A nanobody against bacterial Neuromedin U

The target was a bacterial protein annotated as Neuromedin U, possibly a single domain of it.

Target sequence: MRTLPGVIGLLMLLPAISQADEPDAIEKATNPLHLSTSVAVQDYYTPELYGSDRHTNDTLFRATVPVAANDWVPVPQILRMTVPLATRPQPQGYSTGLGDINLFDIFLLKQDGVRIGVGPLITASTASEDELGSGKWQAGLSAIVMKSTPQWMAGTLVQWQKSFAGDDARRDVETATFQPIVIYKLPQGWYLRTSGIWSFNRENDDYYIPVGLGGGRAWKMGGNVVSAFIEPQWTVAHQGDGVPKFTLFAGVSIVM

Starting nanobody, numbered sequentially rather than by an antibody scheme: QVQLQESGGGLVQPGGSLRLSCTASESLSYIYSMGWYRQISGKERELVARIRDSGGPTDYSDSVKGRFTITRDNTKNTVYLQMNSLKRGDTAVYYCNAYLDLFYASYEIWGQGTQVTVSS

Predicted starting complex, target first:
């Protein structure tokens, strides 16, 4: 809770820093297949779960690095690492700490018109306490398709991952996600966004489908692009306990 | 929703024994651990004993080691707390707790509590 007012307030105070070429800056800041180095801090705050009045929070530290095509790999790659700082309920209060670190590598197979990438992912069992992660090492695949115009960008990220090692007392994990992404570009670097991650438990029939509508701004700052956004998301369909009812998603990034 | 049903509390003399039981409403593999907490009047709720699976591992507070024994019967979806050599300081409301290992967020659920009173 303490991070949301401060992050939102700070982000809203930055709009006067640059004279952006708005559609190009928005594209650079929001397209996950853009070949640039970036760092981001993002936050998912969920004040209430189905089946519980407890809250969760995930602060995500993300770094993305492009790798140019070379003799060994004849297409470009995008590597992304996510380090979560998670907050989860305990019997008496809450626990905050390191969650499960995720890394994916996307091979960019097509760059003109429609951008298409596929590649592997791994999630490491790095959580500092049991409630902060799955207790499992997971591996899987990602596929992403994006199309951009001067007015909008749309596409989807699809991921599948399955546990292969870890704590035998914890449940097996197999998860599929479908993340539709739509950005509508507005003047002066403003944009509207939706990016809810539809999550499906493949070990049983549980799922949740968050749908969001938010906004952000991208602007140039020297040779870099900076962006900030906020996206409230409502779960419109679900099965199972312990999934979000509502999530406030927000973040800031620098793309270099 | 998983619910916890507790039984076995009551009045007992110092040195006596009681056995608490707690049954989860569903026989599901996602119950990661079960245990007992207690709240002594005027104090915060504290861990008494916790068990991850049938046969262990177990975790006990120092104040009850050697006197209390927790066991878990996965076929009955039930956890038991055998309390021996009870002392007046063990007087409290005892709460069953289960930690659910769920898809998005794991969290605990609680029973309603059962009173244990050690008095002569």
């Amino acid at each position: 809770m303490r991070t949301l007012p401060g992050v939102i307030g700070l982000l809203m105070l930055l709009p006067a820093i640059s004279q952006a070429d708005e559609p190009d800056a928005i594209e650079k800041a929001t397209n996950p297949l853009h070949l640039s180095t970036s760092v981001a801090v993002q936050d998912y705050y969920t004040p209430e779960l189905y089946g519980s009045d407890r809250h969760t929070n995930d602060t995500l530290f993300r770094a993305t690095v492009p790798v140019a095509a070379n003799d060994w790999v004849p297409v470009p790659q995008i590597l992304r690492m996510t380090v979560p700082l998670a907050t989860r309920p305990q019997p008496q209060g809450y626990s905050t700490g390191l969650g499960d670190i995720n890394l994916f590598d996307i091979f960019l197979l097509k760059q003109d018109g429609v951008r298409i990438g596929v590649g592997p992912l791994i999630t490491a069992s790095t959580a500092s306490e049991d409630e902060l992660g799955s207790g499992k090492w997971q591996a899987g695949l990602s596929a992403i398709v994006m199309k951009s115009t001067p007015q909008w960008m749309a596409g989807t990220l699809v991921q599948w991952q399955k546990s292969f090692a870890g704590d035998d007392a914890r449940r097996d994990v197999e998860t599929a996600t479908f993340q539709p992404i739509v950005i509508y570009k507005l003047p002066q670097g403003w944009y509207l966004r939706t990016s809810g991650i539809w999550s499906f438990n493949r070990e049983n029939d549980d799922y949740y489908i968050p749908v969001g509508l938010g906004g952000g701004r991208a602007w140039k700052m020297g040779g870099n692009v900076v962006s900030a956004f906020i996206e409230p998301q409502w779960t419109v369909a679900h099965q199972g306990d312990g999934v979000p009812k509502f999530t406030l998603f927000a973040g800031v990034s620098i793309v270099m | 929703q998983v619910q916890l049903q507790e039984s076995g509390g009551g009045l007992v003399q110092p040195g006596g024994s009681l056995r608490l039981s707690c049954t989860a409403s569903e026989s599901l593999s996602y119950i990661y651990s079960m245990g007992w907490y207690r709240q002594i009047s005027g104090k915060e709720r504290e861990l008494v004993a916790r068990i991850r699976d049938s046969g262990g591992p177990t975790d006990y507070s120092d104040s009850v080691k050697g006197r209390f024994t927790i066991t878990r019967d996965n076929t009955k979806n039930t956890v038991y707390l055998q309390m021996n050599s009870l002392k007046r300081g063990d007087t409290a409301v005892y709460y069953c707790n289960a930690y659910l290992d769920l898809f998005y967020a794991s969290y605990e659920i609680w029973g309603q509590g059962t009173q244990v009173t050690v008095s002569s």

All structures and binding effects described here were computed, and none was measured in a laboratory.

In the first step, Tyr107Leu in the binder's CDR3 was predicted to make it better at holding the target. The tyrosine had hydrogen-bonded to the backbone of target Gly51 and rested against Ser52, Pro89 and Gly242, whereas leucine touched only Ser52. The ring and hydroxyl were apparently dispensable, though the contacts did not explain the gain. This variant became the running best.

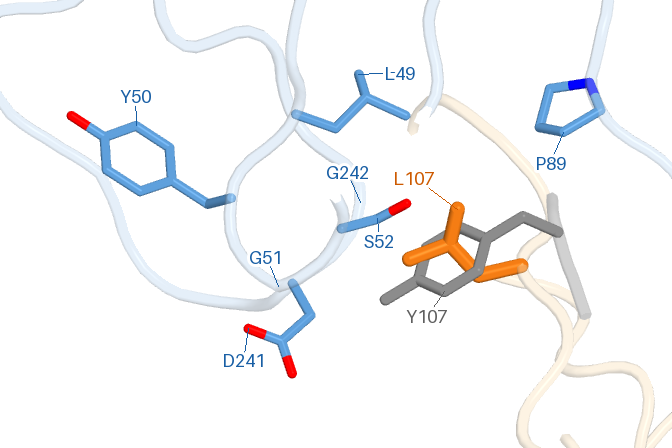
Tyr107Leu near target Gly51, Ser52, Pro89 and Gly242, with the old side chain gray, the new one orange and target residues blue. Dashes in these pictures mark polar contacts in a single prediction; the text goes by what most predictions agree on, which may be fewer bonds.

Tyr30Arg in CDR1 with Tyr104Leu in CDR3 likely made a far looser binder, and the model could not place it reliably. Tyr104 had sat among target Leu49, Tyr208, Gly242, Val243 and Pro244 and hydrogen-bonded to Thr56, a bond that leucine's side chain cannot make. Tyr30 had lain against target Arg171, where another arginine might be repelled. Either replacement could have been responsible, and both were dropped.

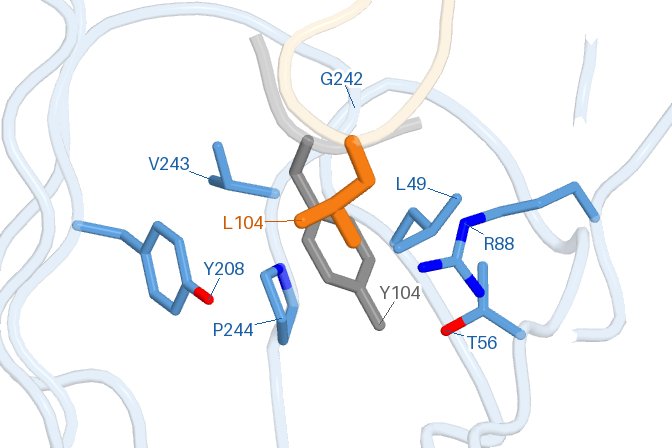
Tyr104Leu among target Leu49, Thr56, Tyr208, Val243 and Pro244.

The Ala105Asp variant, in CDR3, was a much weaker binder in the prediction, again without a dependable pose. Ala105 had formed a backbone-to-backbone hydrogen bond with target Gly242. So close an approach may leave little room for a larger, charged side chain. Alanine stayed.

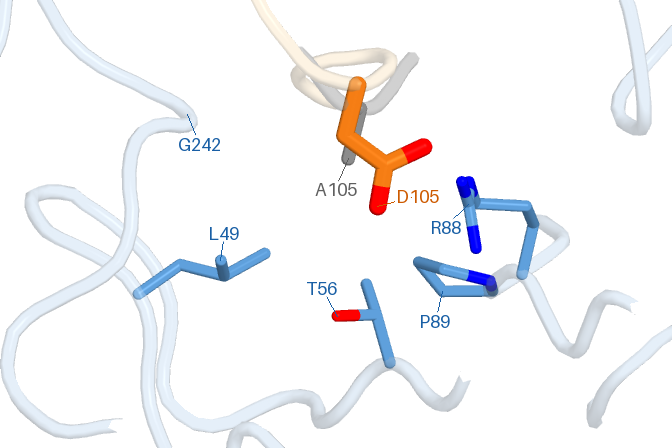
Ala105Asp beside target Leu49 and Gly242.

Tyr104Ile, on its own, brought a loss in computed affinity. Isoleucine still touched target Tyr208, Val243 and Pro244, but gave up Leu49, Gly242 and the hydrogen bond to Thr56. A short, branched side chain seemed unable to span a site that an aromatic ring had filled, and tyrosine was retained.

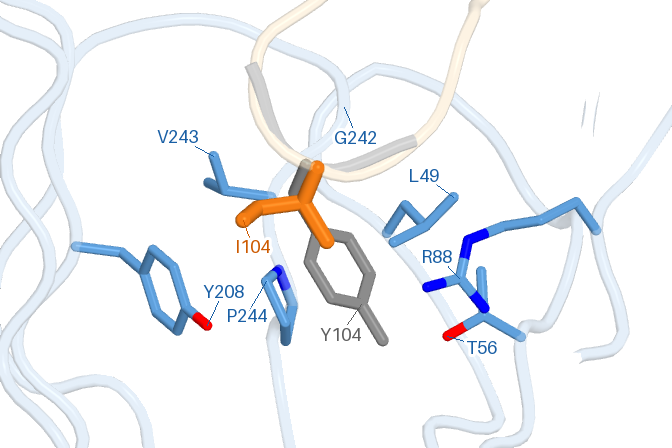
Tyr104Ile with target Leu49, Thr56, Tyr208, Val243 and Pro244.

Carrying Phe103Val in CDR3, the modelled complex appeared far less stable than the running best, and its arrangement was uncertain. The phenyl ring had nestled against target Thr175, Ser199, Phe200, Asn201, Asp206 and Tyr208. Valine is also hydrophobic, so the lost size and flat shape probably mattered. The replacement was discarded.

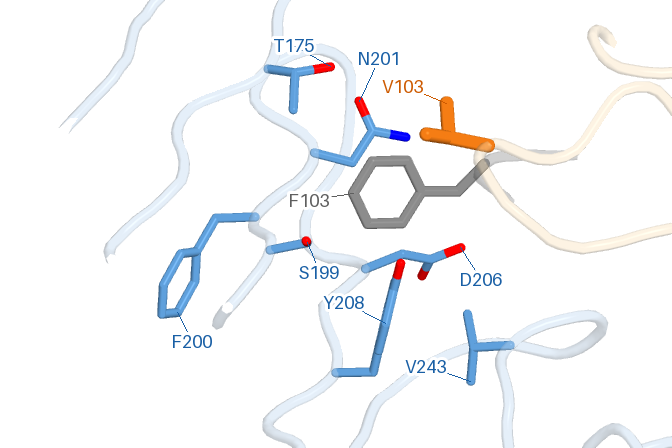
Phe103Val, overlaid on the earlier design's pose, near target Thr175, Phe200, Asn201 and Tyr208.

With Tyr99His and Asp101Tyr, both in CDR3, predicted affinity decreased. Histidine kept target Pro91 and Glu131 but lost Gln90 and a hydrogen bond to the Pro89 backbone. Tyr101 leaned on target Asp130 and Arg170, replacing the aspartate's salt bridge to Arg170 and hydrogen bonds to Arg171. Binder Arg52 also lost its salt bridge to target Asp167. The cost could not be assigned to any one of these changes, and the pair was set aside.

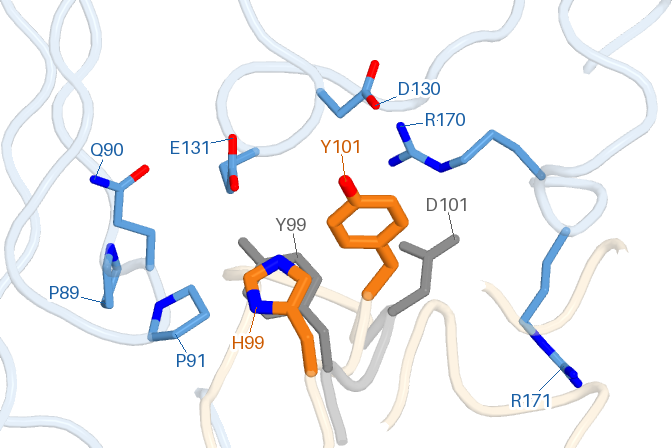
Tyr99His and Asp101Tyr near target Pro89, Pro91, Glu131, Arg170 and Arg171.

According to the prediction, Tyr32Leu in CDR1 with Glu108Phe in CDR3 improved the binder's hold. Leu32 gave up a hydrogen bond to target Asp130 but stayed against it and Arg170, and added Ala169. Position 108 traded a salt bridge with target Arg54 for wider contact, extending from Pro91 to Pro89 and Gln90. Aromatic rings sit well against prolines, which may have helped, although neither replacement was tested alone. Both entered the running best.

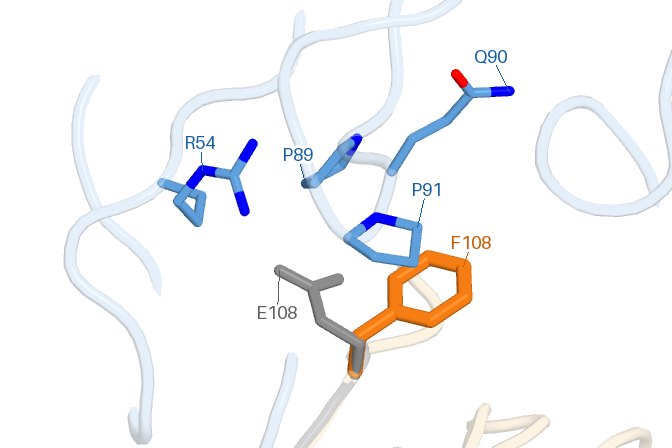
Glu108Phe with target Arg54, Pro89, Gln90 and Pro91.

Arg52Tyr with Asp53Tyr, in CDR2, likely loosened binding. Arg52 had formed salt bridges with target Asp130 and Asp167, despite the nearby positive charge of Arg170, while Asp53 had only grazed Ala169. Neither tyrosine found a lasting contact. Losing the charge pairing was the more plausible cause, and the original residues remained.

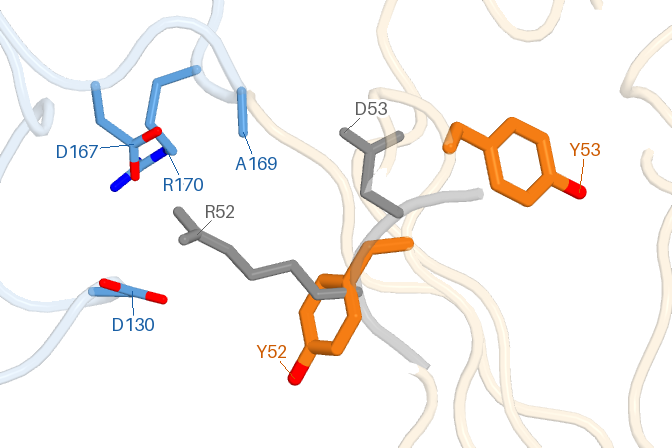
Arg52Tyr and Asp53Tyr near target Asp130, Asp167, Ala169 and Arg170.

The variant with Leu102Pro and Phe108Asp, both in CDR3, was predicted to be a much weaker binder. Proline lost leucine's contact with target Asp241 and merely brushed Arg171. Asp108 restored a salt bridge to target Arg54 but left Pro89, Gln90 and Pro91. Binder Arg52 also parted from target Asp167, and binder Tyr104 from target Tyr208. Proline's rigid backbone may have distorted the loop, adding to the loss of the aromatic ring. Neither replacement was kept.

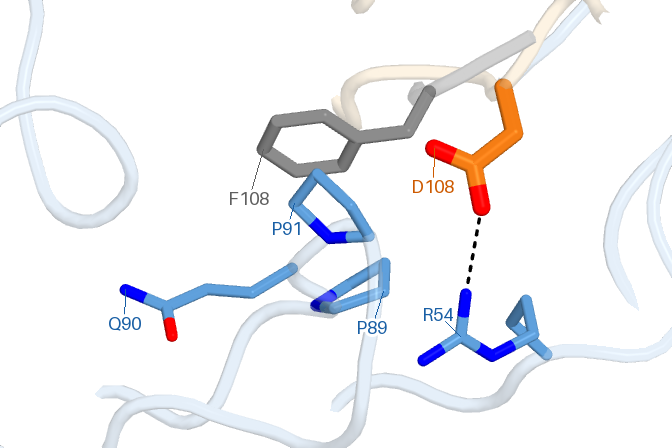
Phe108Asp beside target Arg54, Pro89, Gln90 and Pro91.

Phe103Tyr with Ala105Leu gave a large loss in computed affinity. Tyr103 touched target Val173 and kept only Asn201 of the phenylalanine's partners. Leu105 lay against target Gly242 and Val243 without the backbone hydrogen bond, and binder Tyr104, between the two, lost target Leu49 and Thr56. The added hydroxyl, the extra bulk or both seemed to have unseated this stretch of CDR3, and the pair was dropped.

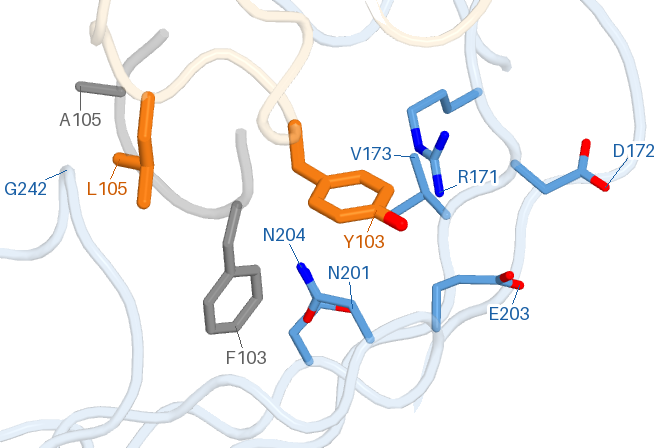
Phe103Tyr and Ala105Leu near target Val173, Asn201 and Gly242.

With Arg50Lys in CDR2 and Tyr104Trp, the modelled complex appeared about as stable as the running best. Lysine lost only a glancing contact with target Pro91. Tryptophan kept most of the tyrosine's partners, lost target Gly242, added Arg88 and hydrogen-bonded to Tyr208 instead of Thr56, while binder Phe103 lost touch with Tyr208. This suggested that position 104 needed a large aromatic group more than one particular hydrogen bond. The running best was unchanged.

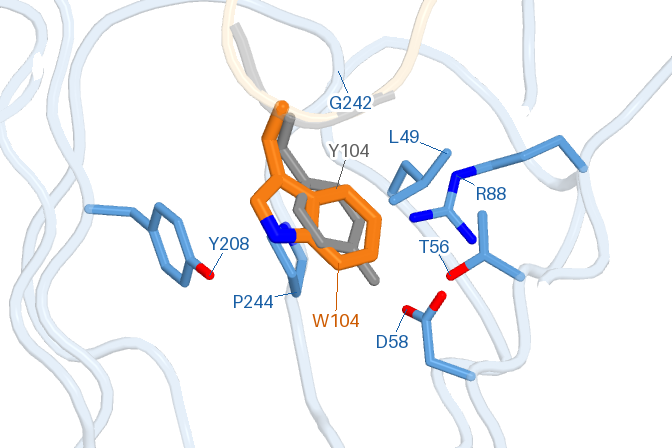
Tyr104Trp among target Leu49, Thr56, Arg88, Tyr208 and Pro244.

With Ser29Asp in CDR1 and Tyr99Phe, predicted affinity increased. Phe99 kept the contact with target Glu131 and added Asp130, and the tyrosine had no longer been making a hydrogen bond in the running best. Asp29, like serine, only skimmed target Arg171. Shedding an unused hydroxyl or gaining a distant charge attraction could each have helped. Both replacements were carried forward.

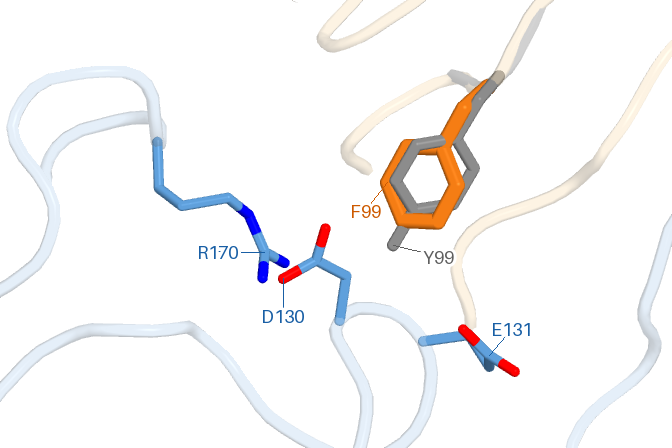
Tyr99Phe near target Asp130, Glu131 and Arg170.

Tyr30Asn with Asp101Gly was predicted to make the binder far worse at holding the target. Asparagine scarcely reached target Arg171, and glycine kept none of the aspartate's contacts with Arg170 and Arg171. Binder Leu32, Phe99 and Phe103 each lost a partner too. Stripping contacts from both arginines, perhaps with a more flexible CDR3, probably accounted for the loss. The pair was discarded.

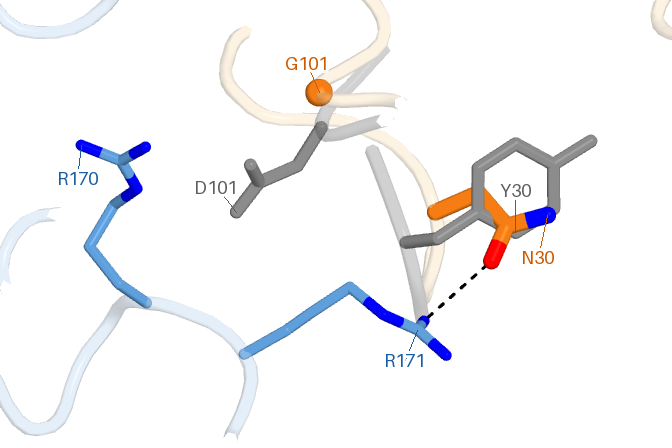
Asp101Gly and Tyr30Asn beside target Arg170 and Arg171.

Leu32Tyr with Asp101Leu likely left binding neither tighter nor looser. Tyr32 regained its hydrogen bond to target Asp130 and lost Ala169. Leu101 abandoned the bonds to target Arg170 and Arg171 and settled against Asp130 and Glu131, while binder Tyr104 gained a backbone hydrogen bond to target Arg88. The salt bridge at 101 thus seemed replaceable when other contacts compensated. The running best stayed.

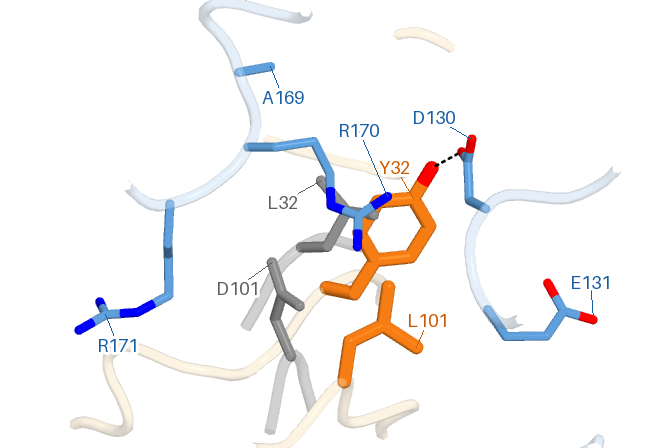
Asp101Leu and Leu32Tyr near target Asp130, Glu131, Arg170 and Arg171.

The Leu28Ile variant, in CDR1, was a roughly equivalent binder in the prediction. Neither side chain made a persistent contact with the target, so little effect was to be expected from so conservative a replacement. Leucine remained.

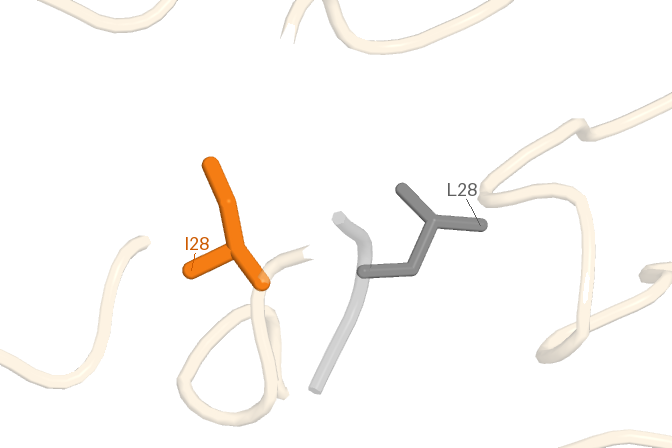
Leu28Ile, with no target residue close enough to be drawn.

The best design overall carried Ser29Asp, Tyr32Leu, Tyr99Phe, Tyr107Leu and Glu108Phe. It was predicted to bind far better than the start, with a confidently modelled interface.

Final sequence: QVQLQESGGGLVQPGGSLRLSCTASESLDYILSMGWYRQISGKERELVARIRDSGGPTDYSDSVKGRFTITRDNTKNTVYLQMNSLKRGDTAVYYCNAFLDLFYASLFIWGQGTQVTVSS

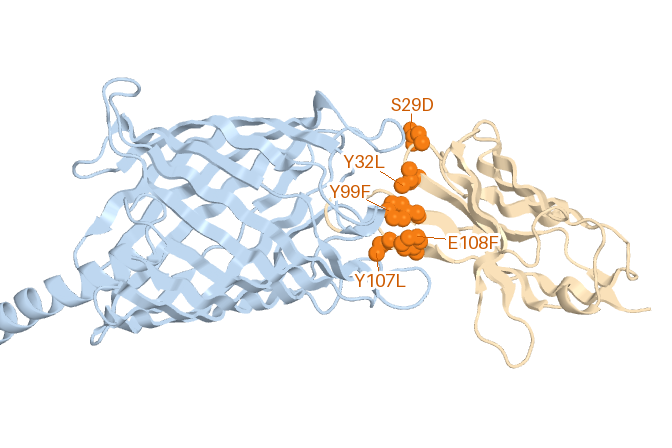
The final complex, with the target pale blue, the binder pale orange and side chains that differ from the start as orange spheres.

For this target, the predictions favored an interface built around binder positions 103 to 105: phenylalanine at 103 against target Thr175 and Ser199 to Asn201, a large aromatic at 104 between target Leu49, Tyr208 and Pro244, and a small residue at 105 that preserves the backbone bond to target Gly242. Around this core they favored leucine at 102 and 107, and arginine at 52 facing target Asp130 and Asp167. On evidence from paired replacements, they also favored phenylalanine at 108, which joined framework Tyr37 and Trp110 around target Pro91, and phenylalanine at 99. Position 101 did well as aspartate facing target Arg170, or as leucine alongside Tyr32.

The predictions argued against smaller aliphatic residues at 103 or 104 and against aspartate at 105. Less certainly, since these came in pairs, they disfavored tyrosine at 103, leucine at 105, proline at 102, aspartate at 108, glycine or tyrosine at 101, and removing Tyr30 or Arg52.